# Reading a Nanobody Interface on a DUF1488 Family Protein

## The starting design and how it sits

The target is a DUF1488 family protein, possibly one domain of it. The binder is a nanobody, and residues are numbered sequentially along each chain.

Target: MIQTFEQTIDGQPLRFCASLGEGETKHRVIISRMDSAETLVVFDAAGLLGALKADMAPPDQLIADAIRKAVDEGLIERALDTGAIQNATL

Starting design: EVQLQASGGGLVQAGGSLRLSCAASGSDFDLLLTAWYRQSPGKERELVAKSQMGTTMYADSVKGRFTISNDAAKNTVDLQMNSLKPEDTAVYYCNAAAYIYGPDGSYAEQVWGQGTQVTVSS

Backbone model:
């Protein structure tokens, strides 16, 4: 499952993709640039309790929550500024 | 850590086909996002194709001619190139975001492979 979203960074509207994994990676969300392979943020479940909570949520809610957290915590801006993938928990 | 090795380049006649392969190796990792880029002399490196959690994207110039595919069992990402044109002549690079399970915790990193030359003659 994939969702696209936009965020204005330094006055420029940039477009991003958020993708939810399947199977062994079903609790992992990746945020990347829309038009490149640049990966910015990777979310995963925090331990067994985090995995159990993620299993109770619909897939589209997991992606939406990951996007909201990445925007609210400034993770996308930090990834762009540092050039390093930001690792976070759902 | 993860290393990428691209192979399968060569010389081919226009209209021909070529299959590039990129093998990922290392201890205990997952591939999150895989891609092929290319670079012609005097130009910037451009995205050709990417695969992100089963969703694929292609540059407009290669849509319908190129296909990216993954084999999770082999940790490879391939680029099937059909109906090749002289304009496809470039060094092709594979790229991946890898999630690495390390002794001090897991993390993601972006990794590049070495280039493989594709030359398409008229």
């Amino acid at each position: 499952m994939i969702q696209t979203f936009e965020q204005t960074i330094d006055g420029q509207p940039l477009r991003f993709c958020a993708s939810l994994g399947e199977g062994e990676t079903k609790h992992r969300v990746i945020i990347s640039r829309m038009d490149s392979a640049e990966t910015l943020v990777v979310f995963d479940a925090a331990g067994l309790l985090g995995a159990l909570k993620a299993d109770m949520a619909p897939p589209d809610q997991l992606i939406a929550d990951a996007i909201r957290k990445a925007v609210d915590e400034g993770l996308i801006e930090r990834a762009l500024d540092t050039g390093a993938i930001q690792n976070a928990t759902l | 850590e993860v290393q990428l090795q691209a192979s399968g380049g060569g010389l081919v006649q226009a209209g021909g086909s070529l299959r590039l392969s990129c093998a990922a190796s290392g201890s205990d990792f997952d591939l999150l996002l895989t891609a092929w880029y290319r670079q012609s002399p005097g130009k910037e490196r451009e995205l050709v194709a990417k695969s992100q959690m089963g969703t694929t994207m292609y540059a407009d110039s290669v849509k319908g001619r190129f296909t990216i595919s993954n084999d999770a069992a082999k940790n490879t990402v391939d680029l099937q190139m059909n109906s090749l044109k002289p304009e496809d002549t470039a060094v092709y690079y594979c790229n991946a975001a890898a999630y690495i399970y390390g002794p001090d915790g897991s993390y993601a990193e972006q990794v590049w492979g070495q280039g493989t030359q594709v030359t398409v003659s008229s």

Everything here is computed: a structure prediction model's view of the interface, not a laboratory assay, decides each outcome, and the structures are modelled too. Whether any design really binds is unknown.

The nanobody sits on target strands around Ser19, Arg28 to Arg33 and Val42, and on the loop from Ser36 to Thr39. In CDR1, Asp30 forms a salt bridge with target Arg28, Leu32 rests on Arg28, Ile30 and Val42, and Leu33 meets Ala37. Framework Tyr37 also contacts Ala37, while Leu47 meets Ser36. In CDR2, Lys50 and Gln52 supply hydrogen bonds, Met53 lies over Ser19 to Gly21 and Ile30, and Thr55 touches Ile2. In CDR3, Ala97 meets Thr39, Tyr99 covers Arg28 and Val42, Tyr101 hydrogen-bonds to Arg28, Ala108 nestles against Val42 and Ile85, and Gln110 hydrogen-bonds to the backbone of Ala37 and Thr39.

Each mutant below is compared with the working design, the best one so far.

## The start of CDR2 and the end of CDR1

Should I prioritize K50I, in CDR2, when choosing which binders to make?

Prediction: No, deprioritize it; predicted binding falls sharply, and the working design stays. Lys50 hydrogen-bonds to target Ser32 and to the backbone of Arg33 and Ser36. The model finds no trustworthy placement for Ile50. A likely reason is that isoleucine's side chain cannot form hydrogen bonds.

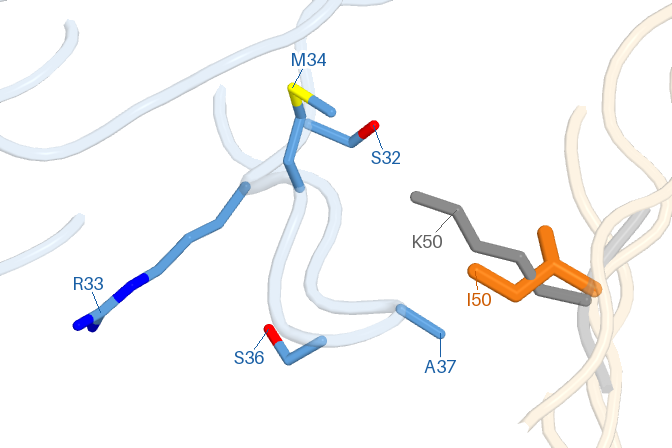
Close-up of K50I, with the old side chain gray, the new one orange, and target residues Ser32, Arg33, Met34, Ser36 and Ala37 blue. Only one of the repeated predictions is pictured each time, with dashes for its possible hydrogen bonds; only those that persist from model to model count as bonds in the text.

If we swap in the A35Y variant, at the end of CDR1, does the binder hold onto the target any differently?

Prediction: Yes, it loses much of its predicted hold, so the mutation is dropped. Ala35 only grazes target Ala37. Tyr35 rests on Ala37 and hydrogen-bonds to Thr39, side chain and backbone, but binder residues Leu33 and Tyr37 lose their contacts with Ala37. Perhaps the much larger side chain crowds out these neighbors.

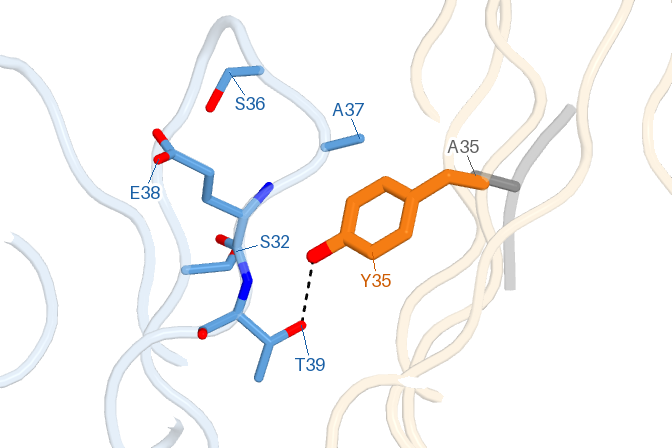
Close-up of A35Y, with target residues Ser32, Ser36, Ala37, Glu38 and Thr39.

## The strand face and the Ile2 contact

If you can, please tell me: with the L32I, M53E, Y99W variant, one mutation in each CDR, does the binder become less sticky toward the target?

Prediction: No, about equally sticky by the model's estimate; the working design stays. Ile32 keeps Ile30 but gives up Arg28 and Val42. Glu53 keeps Ser19 and Ile30 but loses Leu20 and Gly21. Trp99 keeps Arg28 and Val42 and adds Asp44. Gains and losses may offset each other, but the trio cannot show what each mutation does.

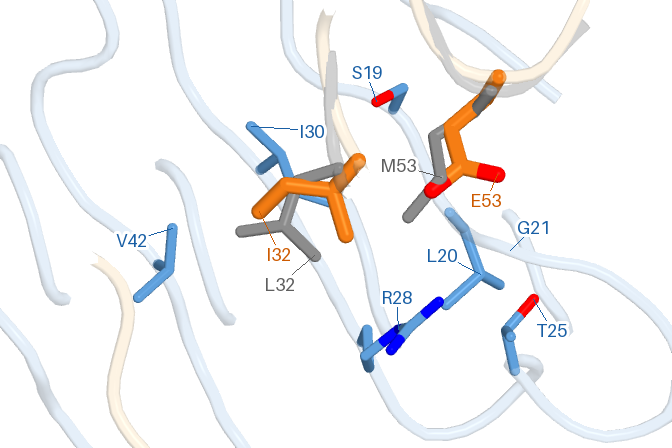
Close-up of M53E and L32I, with target residues Ser19, Leu20, Gly21, Thr25, Arg28, Ile30 and Val42.

What's the effect of T55V, in CDR2, on binding to the target?

Prediction: Neutral; predicted binding is about the same, and the mutation is not carried forward. Thr55 and Val55 both rest on target Ile2, and Met53 additionally reaches Arg28. The two side chains are similar in size, which probably explains the easy exchange.

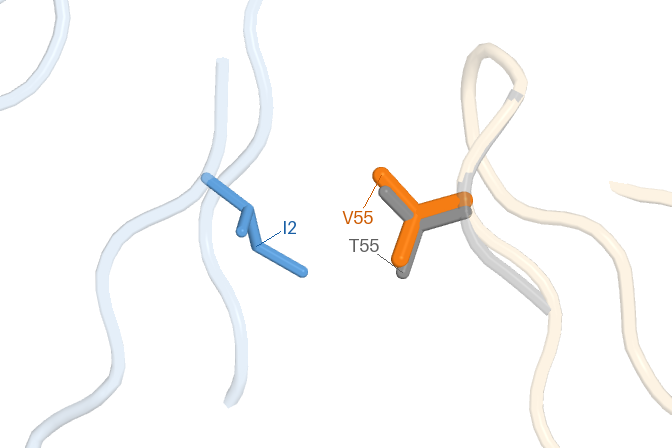
Close-up of T55V, with target residue Ile2.

I'm planning to introduce L32W, T55F and Y107S together, in CDR1, CDR2 and CDR3. What happens to binding?

Prediction: Predicted binding decreases by a large margin, and the working design stays. Leu32 had covered Arg28, Ile30 and Val42, Thr55 had touched Ile2, and Tyr107 had only brushed Asn87. None of the replacements can be placed reliably. Two side chains grow considerably, so crowding is a plausible cause, but the trio does not reveal which mutation does the harm.

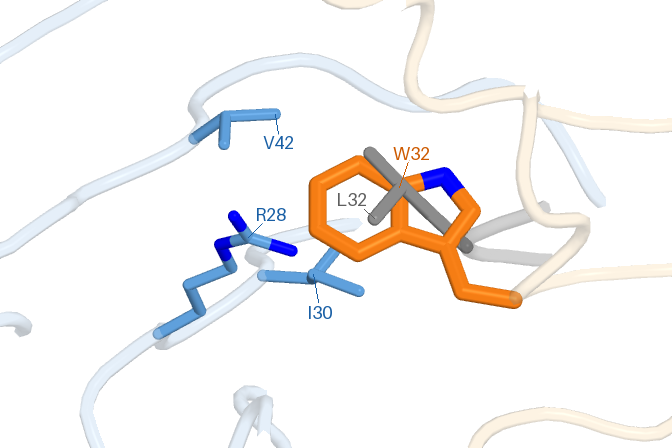
Close-up of L32W, with target residues Arg28, Ile30 and Val42.

## The tips of CDR1 and CDR2

Could I trouble you to assess whether L31F, in CDR1, turns this binder into a better or a worse binder?

Prediction: A better binder, as modelled, and the mutant becomes the working design. Neither Leu31 nor Phe31 keeps a steady contact with the target, and Lys50 even loses its hydrogen bond to Ser32. The contacts do not explain this gain.

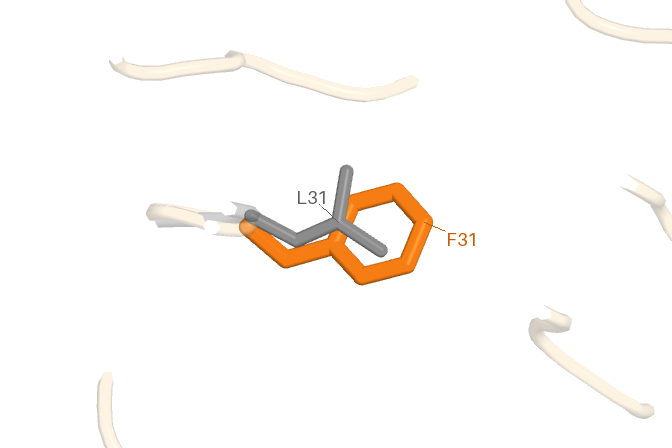
Close-up of L31F, with no target residue close enough to be drawn.

Should I prioritize M53G, in CDR2, when choosing which binders to make?

Prediction: Yes, prioritize it; predicted binding rises, and Gly53 joins the working design. Met53 had rested on Ser19, Arg28 and Ile30. Gly53 instead forms a backbone-to-backbone hydrogen bond with target Met1. Asp30 and Leu32 now reach Thr25, and Lys50 regains Ser32, while Asp30 gives up its salt bridge with Arg28, and Leu33 and Gln52 leave Ile30. Removing a bulky side chain may let the loop settle closer.

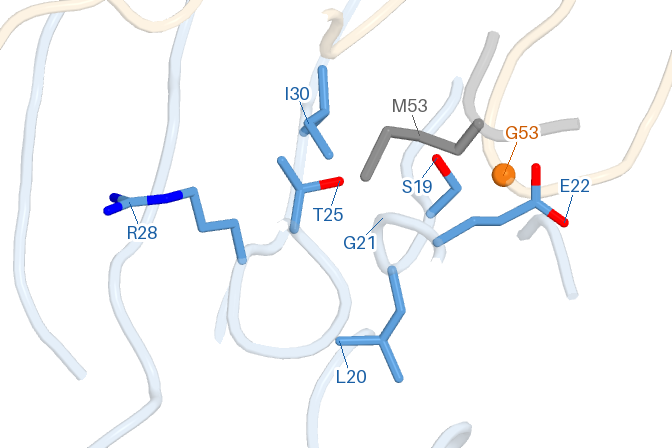
Close-up of M53G, with target residues Ser19, Leu20, Gly21, Glu22, Thr25, Arg28 and Ile30.

If we swap in the F31L, Q52Y, G53E variant, spanning CDR1 and CDR2, does the binder hold onto the target any differently?

Prediction: Yes, it loses a great deal of its predicted hold; the working design stays. Tyr52 rests on Ser19 and Ile30 but loses the hydrogen bonds Gln52 made to Ser19, Ser32 and the backbone of Ile30. Glu53 hydrogen-bonds to Thr25 yet sits near target Glu22, and that like charge may hurt. Asp30 regains its salt bridge with Arg28, without rescuing the result. Leu31 also reverses an earlier helpful mutation, so the blame cannot be divided.

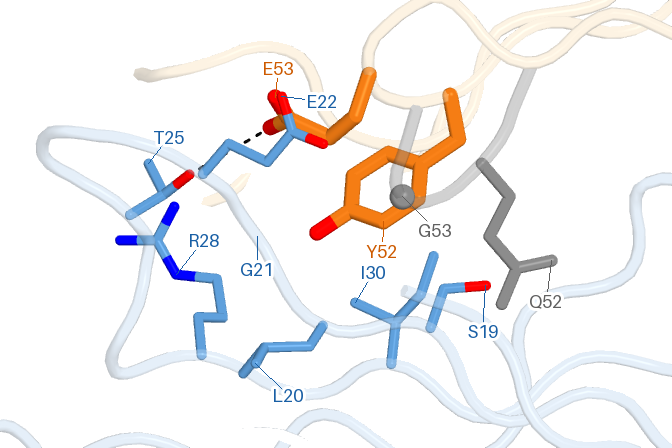
Close-up of Q52Y and G53E, with target residues Ser19, Leu20, Gly21, Glu22, Thr25, Arg28 and Ile30.

## Across the three loops

If you can, please tell me: with the L33Y variant, in CDR1, does the binder become less sticky toward the target?

Prediction: Yes, far less sticky in the model's estimate, so Leu33 stays. Leu33 rests on target Ala37, whereas Tyr33 has no reliable placement. Tyrosine is bulkier and more polar, which may suit this small hydrophobic contact poorly.

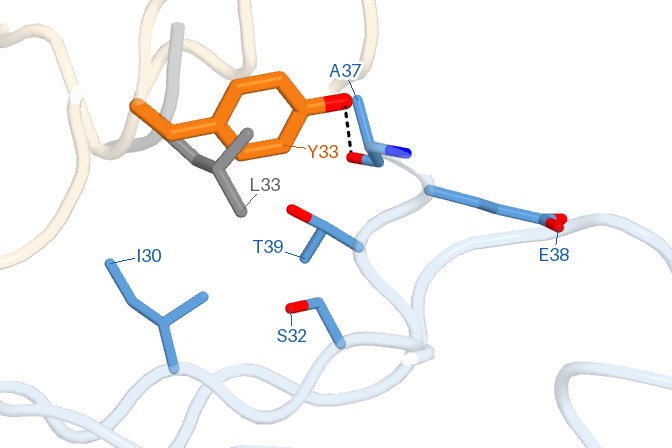
Close-up of L33Y, with target residues Ile30, Ser32, Ala37, Glu38 and Thr39.

What's the effect of T55S, in CDR2, on binding to the target?

Prediction: Neutral; predicted binding is about the same, and Thr55 remains. Ser55 keeps the contact with Ile2. As with valine, a small side chain seems to be enough here.

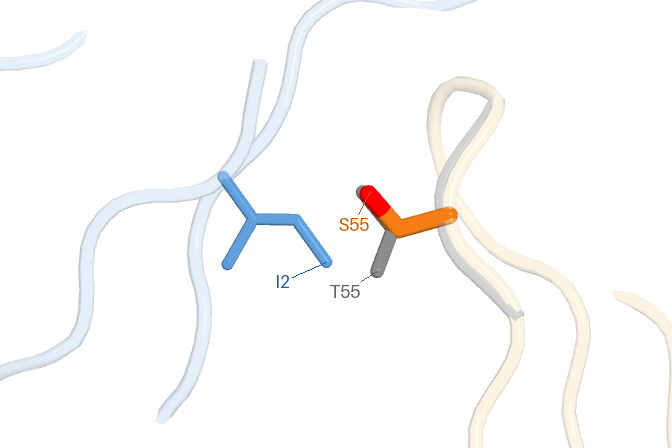
Close-up of T55S, with target residue Ile2.

I'm planning to introduce D30F, G54F and Q110V together, in CDR1, CDR2 and CDR3. What happens to binding?

Prediction: Predicted binding decreases greatly, and the working design stays. Asp30 had rested on Glu24 and Thr25, Gly54 had made a backbone hydrogen bond to Glu22, and Gln110 had hydrogen-bonded to Thr39 and to the backbone of Ala37 and Thr39. No replacement is placed reliably. Valine's side chain cannot replace glutamine's hydrogen bonds, a possible contributor, but the three effects remain tangled.

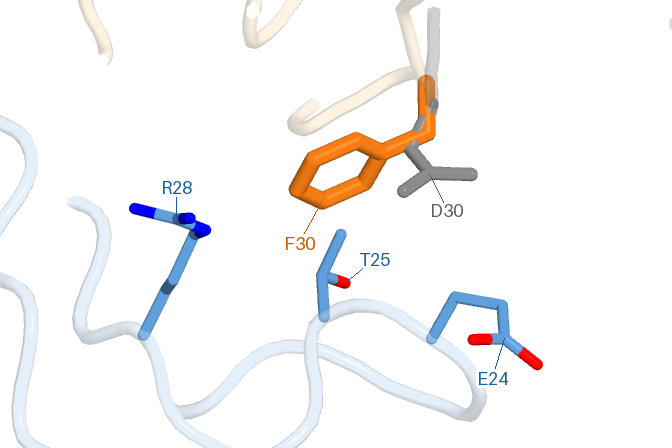
Close-up of D30F, the variant laid onto the earlier design's pose, with target residues Glu24, Thr25 and Arg28.

Could I trouble you to assess whether Q52M, A97V and Y99V, one in CDR2 and two in CDR3, turn this binder into a better or a worse binder?

Prediction: A better binder, as modelled, and all three mutations enter the working design. Met52 trades Gln52's hydrogen bonds for contact with Cys17, Ala18, Ser19 and Ile30. Val97 keeps Thr39 and adds Ile30 and Ile85, while Val99 still touches Arg28. Leu33 regains Ile30, though Gln110 loses its bond to the Thr39 side chain. Added hydrophobic contact may help, but credit belongs to the trio.

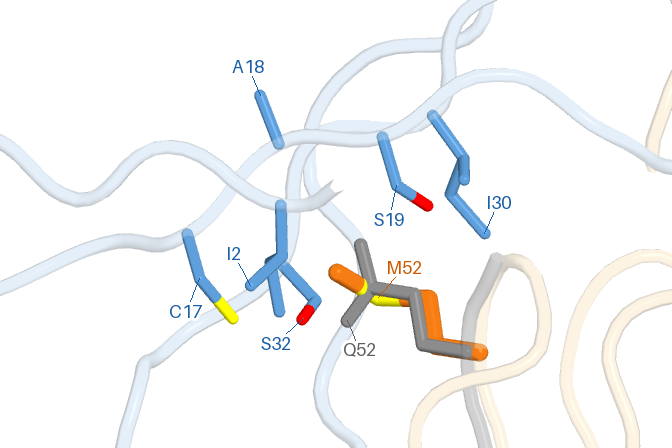
Close-up of Q52M, with target residues Ile2, Cys17, Ala18, Ser19, Ile30 and Ser32.

Should I prioritize K50R, G54I and A108P together, two in CDR2 and one in CDR3, when choosing which binders to make?

Prediction: No, deprioritize them; predicted binding falls sharply, and the working design stays. Lys50 had bonded to Ser32 and the backbone of Arg33 and Ser36, Gly54's backbone to Glu22, and Ala108's backbone to Asn87. Ala108 had also rested on Val42 and Ile85. None of the new residues is placed reliably. Isoleucine's bulk at position 54 may contribute, but no single culprit can be named.

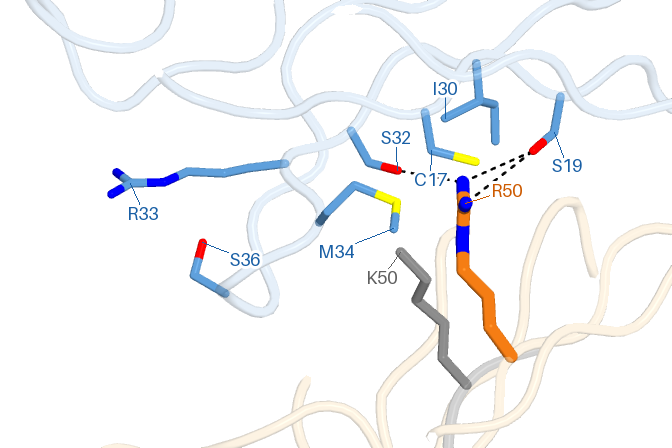
Close-up of K50R, with target residues Cys17, Ser19, Ile30, Ser32, Arg33, Met34 and Ser36.

## The CDR2 turn and the edges of the interface

If we swap in the G54S variant, in CDR2, does the binder hold onto the target any differently?

Prediction: Yes, it loses much of its predicted hold, so Gly54 stays. The backbone hydrogen bond to Glu22 survives, but Ala108 leaves Ile85 and Gln110 loses the backbone of Thr39. Even serine's small side chain may be too much where glycine has none.

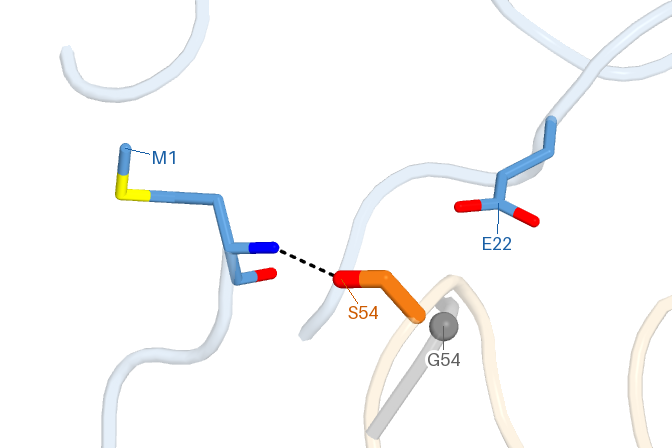
Close-up of G54S, with target residues Met1 and Glu22.

If you can, please tell me: with the A35W variant, in CDR1, does the binder become less sticky toward the target?

Prediction: Yes, far less sticky in the model's estimate; Ala35 stays. Trp35 gains contact with Ala37, but Tyr37 loses both its hydrogen bond and its packing there, and Leu33 leaves Ile30. As with tyrosine, the large side chain probably displaces useful neighbors.

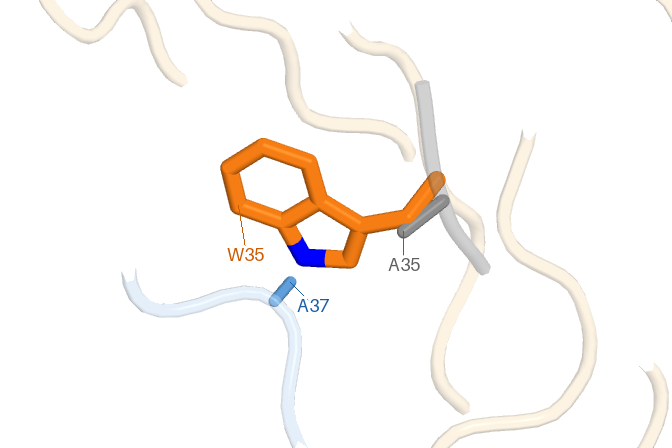
Close-up of A35W, with target residue Ala37.

What's the effect of Q110N, in CDR3, on binding to the target?

Prediction: Negative, and strongly so in the computed ranking; Gln110 stays. Its hydrogen bonds to the backbone of Ala37 and Thr39 disappear, Asn110 only grazes Ile85, and Ala108 loses Ile85. Asparagine carries the same amide on a shorter side chain, so it may not reach.

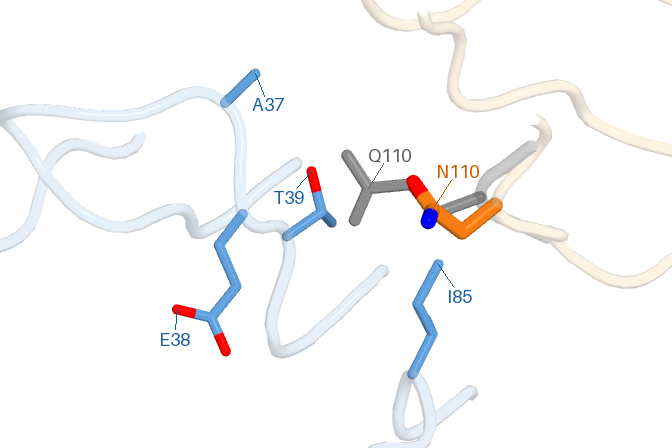
Close-up of Q110N, with target residues Ala37, Glu38, Thr39 and Ile85.

I'm planning to introduce L32I, in CDR1. What happens to binding?

Prediction: Predicted binding stays about where it is, and Leu32 is kept. Ile32 holds Thr25 and Ile30 and adds Gly21, but loses Arg28 and Val42, while Asp30 loses Thr25. The two side chains are equally hydrophobic in character and alike in size, which may be why the swap is tolerated.

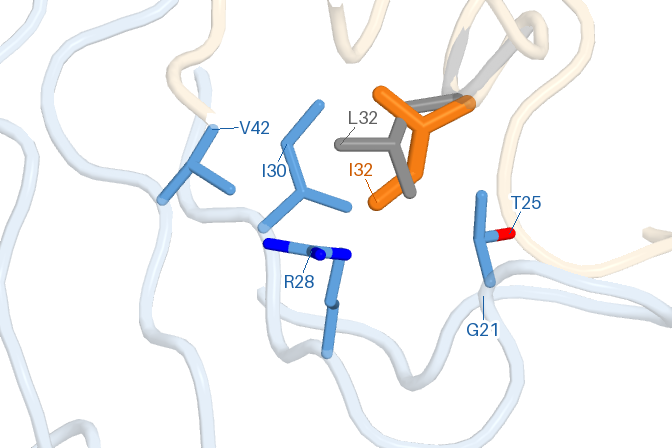
Close-up of L32I, with target residues Gly21, Thr25, Arg28, Ile30 and Val42.

Could I trouble you to assess whether G53D, M57V and Y101F, two in CDR2 and one in CDR3, turn this binder into a better or a worse binder?

Prediction: A much worse binder, as modelled; the working design stays. All three original residues touch the target only lightly: Gly53 near Met1, Ser19, Leu20 and Glu22, Met57 near Ile2, Cys17 and Met34, and Tyr101 near Glu24, Thr25 and Arg28. The replacements have no reliable placement. Asp53 would bring negative charge near Glu22, a possible problem, but the trio leaves the cause open.

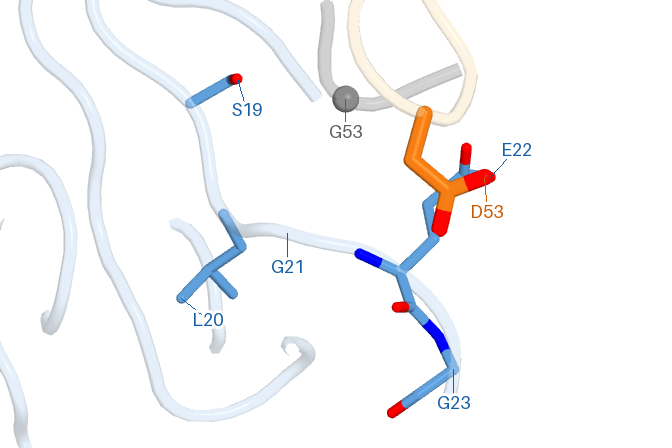
Close-up of G53D, the variant laid onto the earlier design's pose, with target residues Ser19, Leu20, Gly21, Glu22 and Gly23.

## The final design and what this target wants

The overall best design carries L31F, Q52M, M53G, A97V and Y99V, and its predicted binding is far better than the starting design's.

Final design: EVQLQASGGGLVQAGGSLRLSCAASGSDFDFLLTAWYRQSPGKERELVAKSMGGTTMYADSVKGRFTISNDAAKNTVDLQMNSLKPEDTAVYYCNAVAVIYGPDGSYAEQVWGQGTQVTVSS

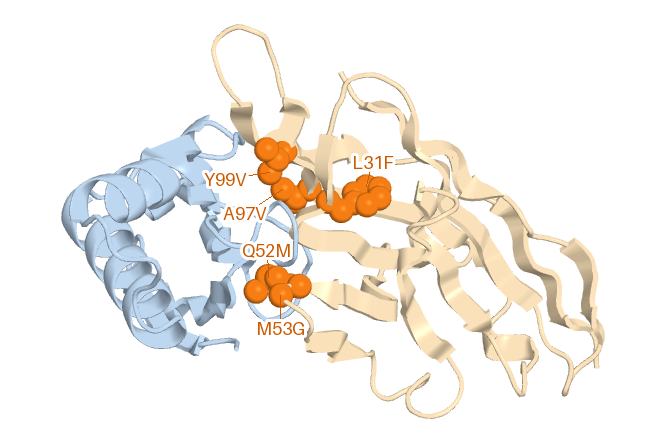
The whole final complex, with the target pale blue, the binder pale orange, and the side chains that differ from the start shown as orange spheres.

The predictions favor a hydrophobic center framed by precise polar contacts. Position 32 accepts leucine or isoleucine against Ile30, and position 33 wants leucine rather than tyrosine. Methionine at 52 and valines at 97 and 99 suit the strand face as a set; their separate worth is untested. Phenylalanine at 31 helps for reasons the contacts do not show.

Among polar positions, Lys50 and Gln110 look important: isoleucine at 50 and asparagine at 110 each fail alone. Arginine at 50 fails only in company, so it remains unsettled.

Small residues matter just as much. Position 35 should stay alanine, since tyrosine and tryptophan both fail, and position 54 should stay glycine, since even serine fails. Glycine at 53 beats methionine. Acids there fail in later groups near Glu22, though glutamate was tolerated in an earlier one. Position 55 takes threonine, valine or serine against Ile2.

Avoid, then, bulk at 35 and 54, and the loss of hydrogen bonding at 50 and 110. Treat phenylalanine at 30 or 55, tryptophan at 32 and proline at 108 with caution, because each was seen only within a failing group.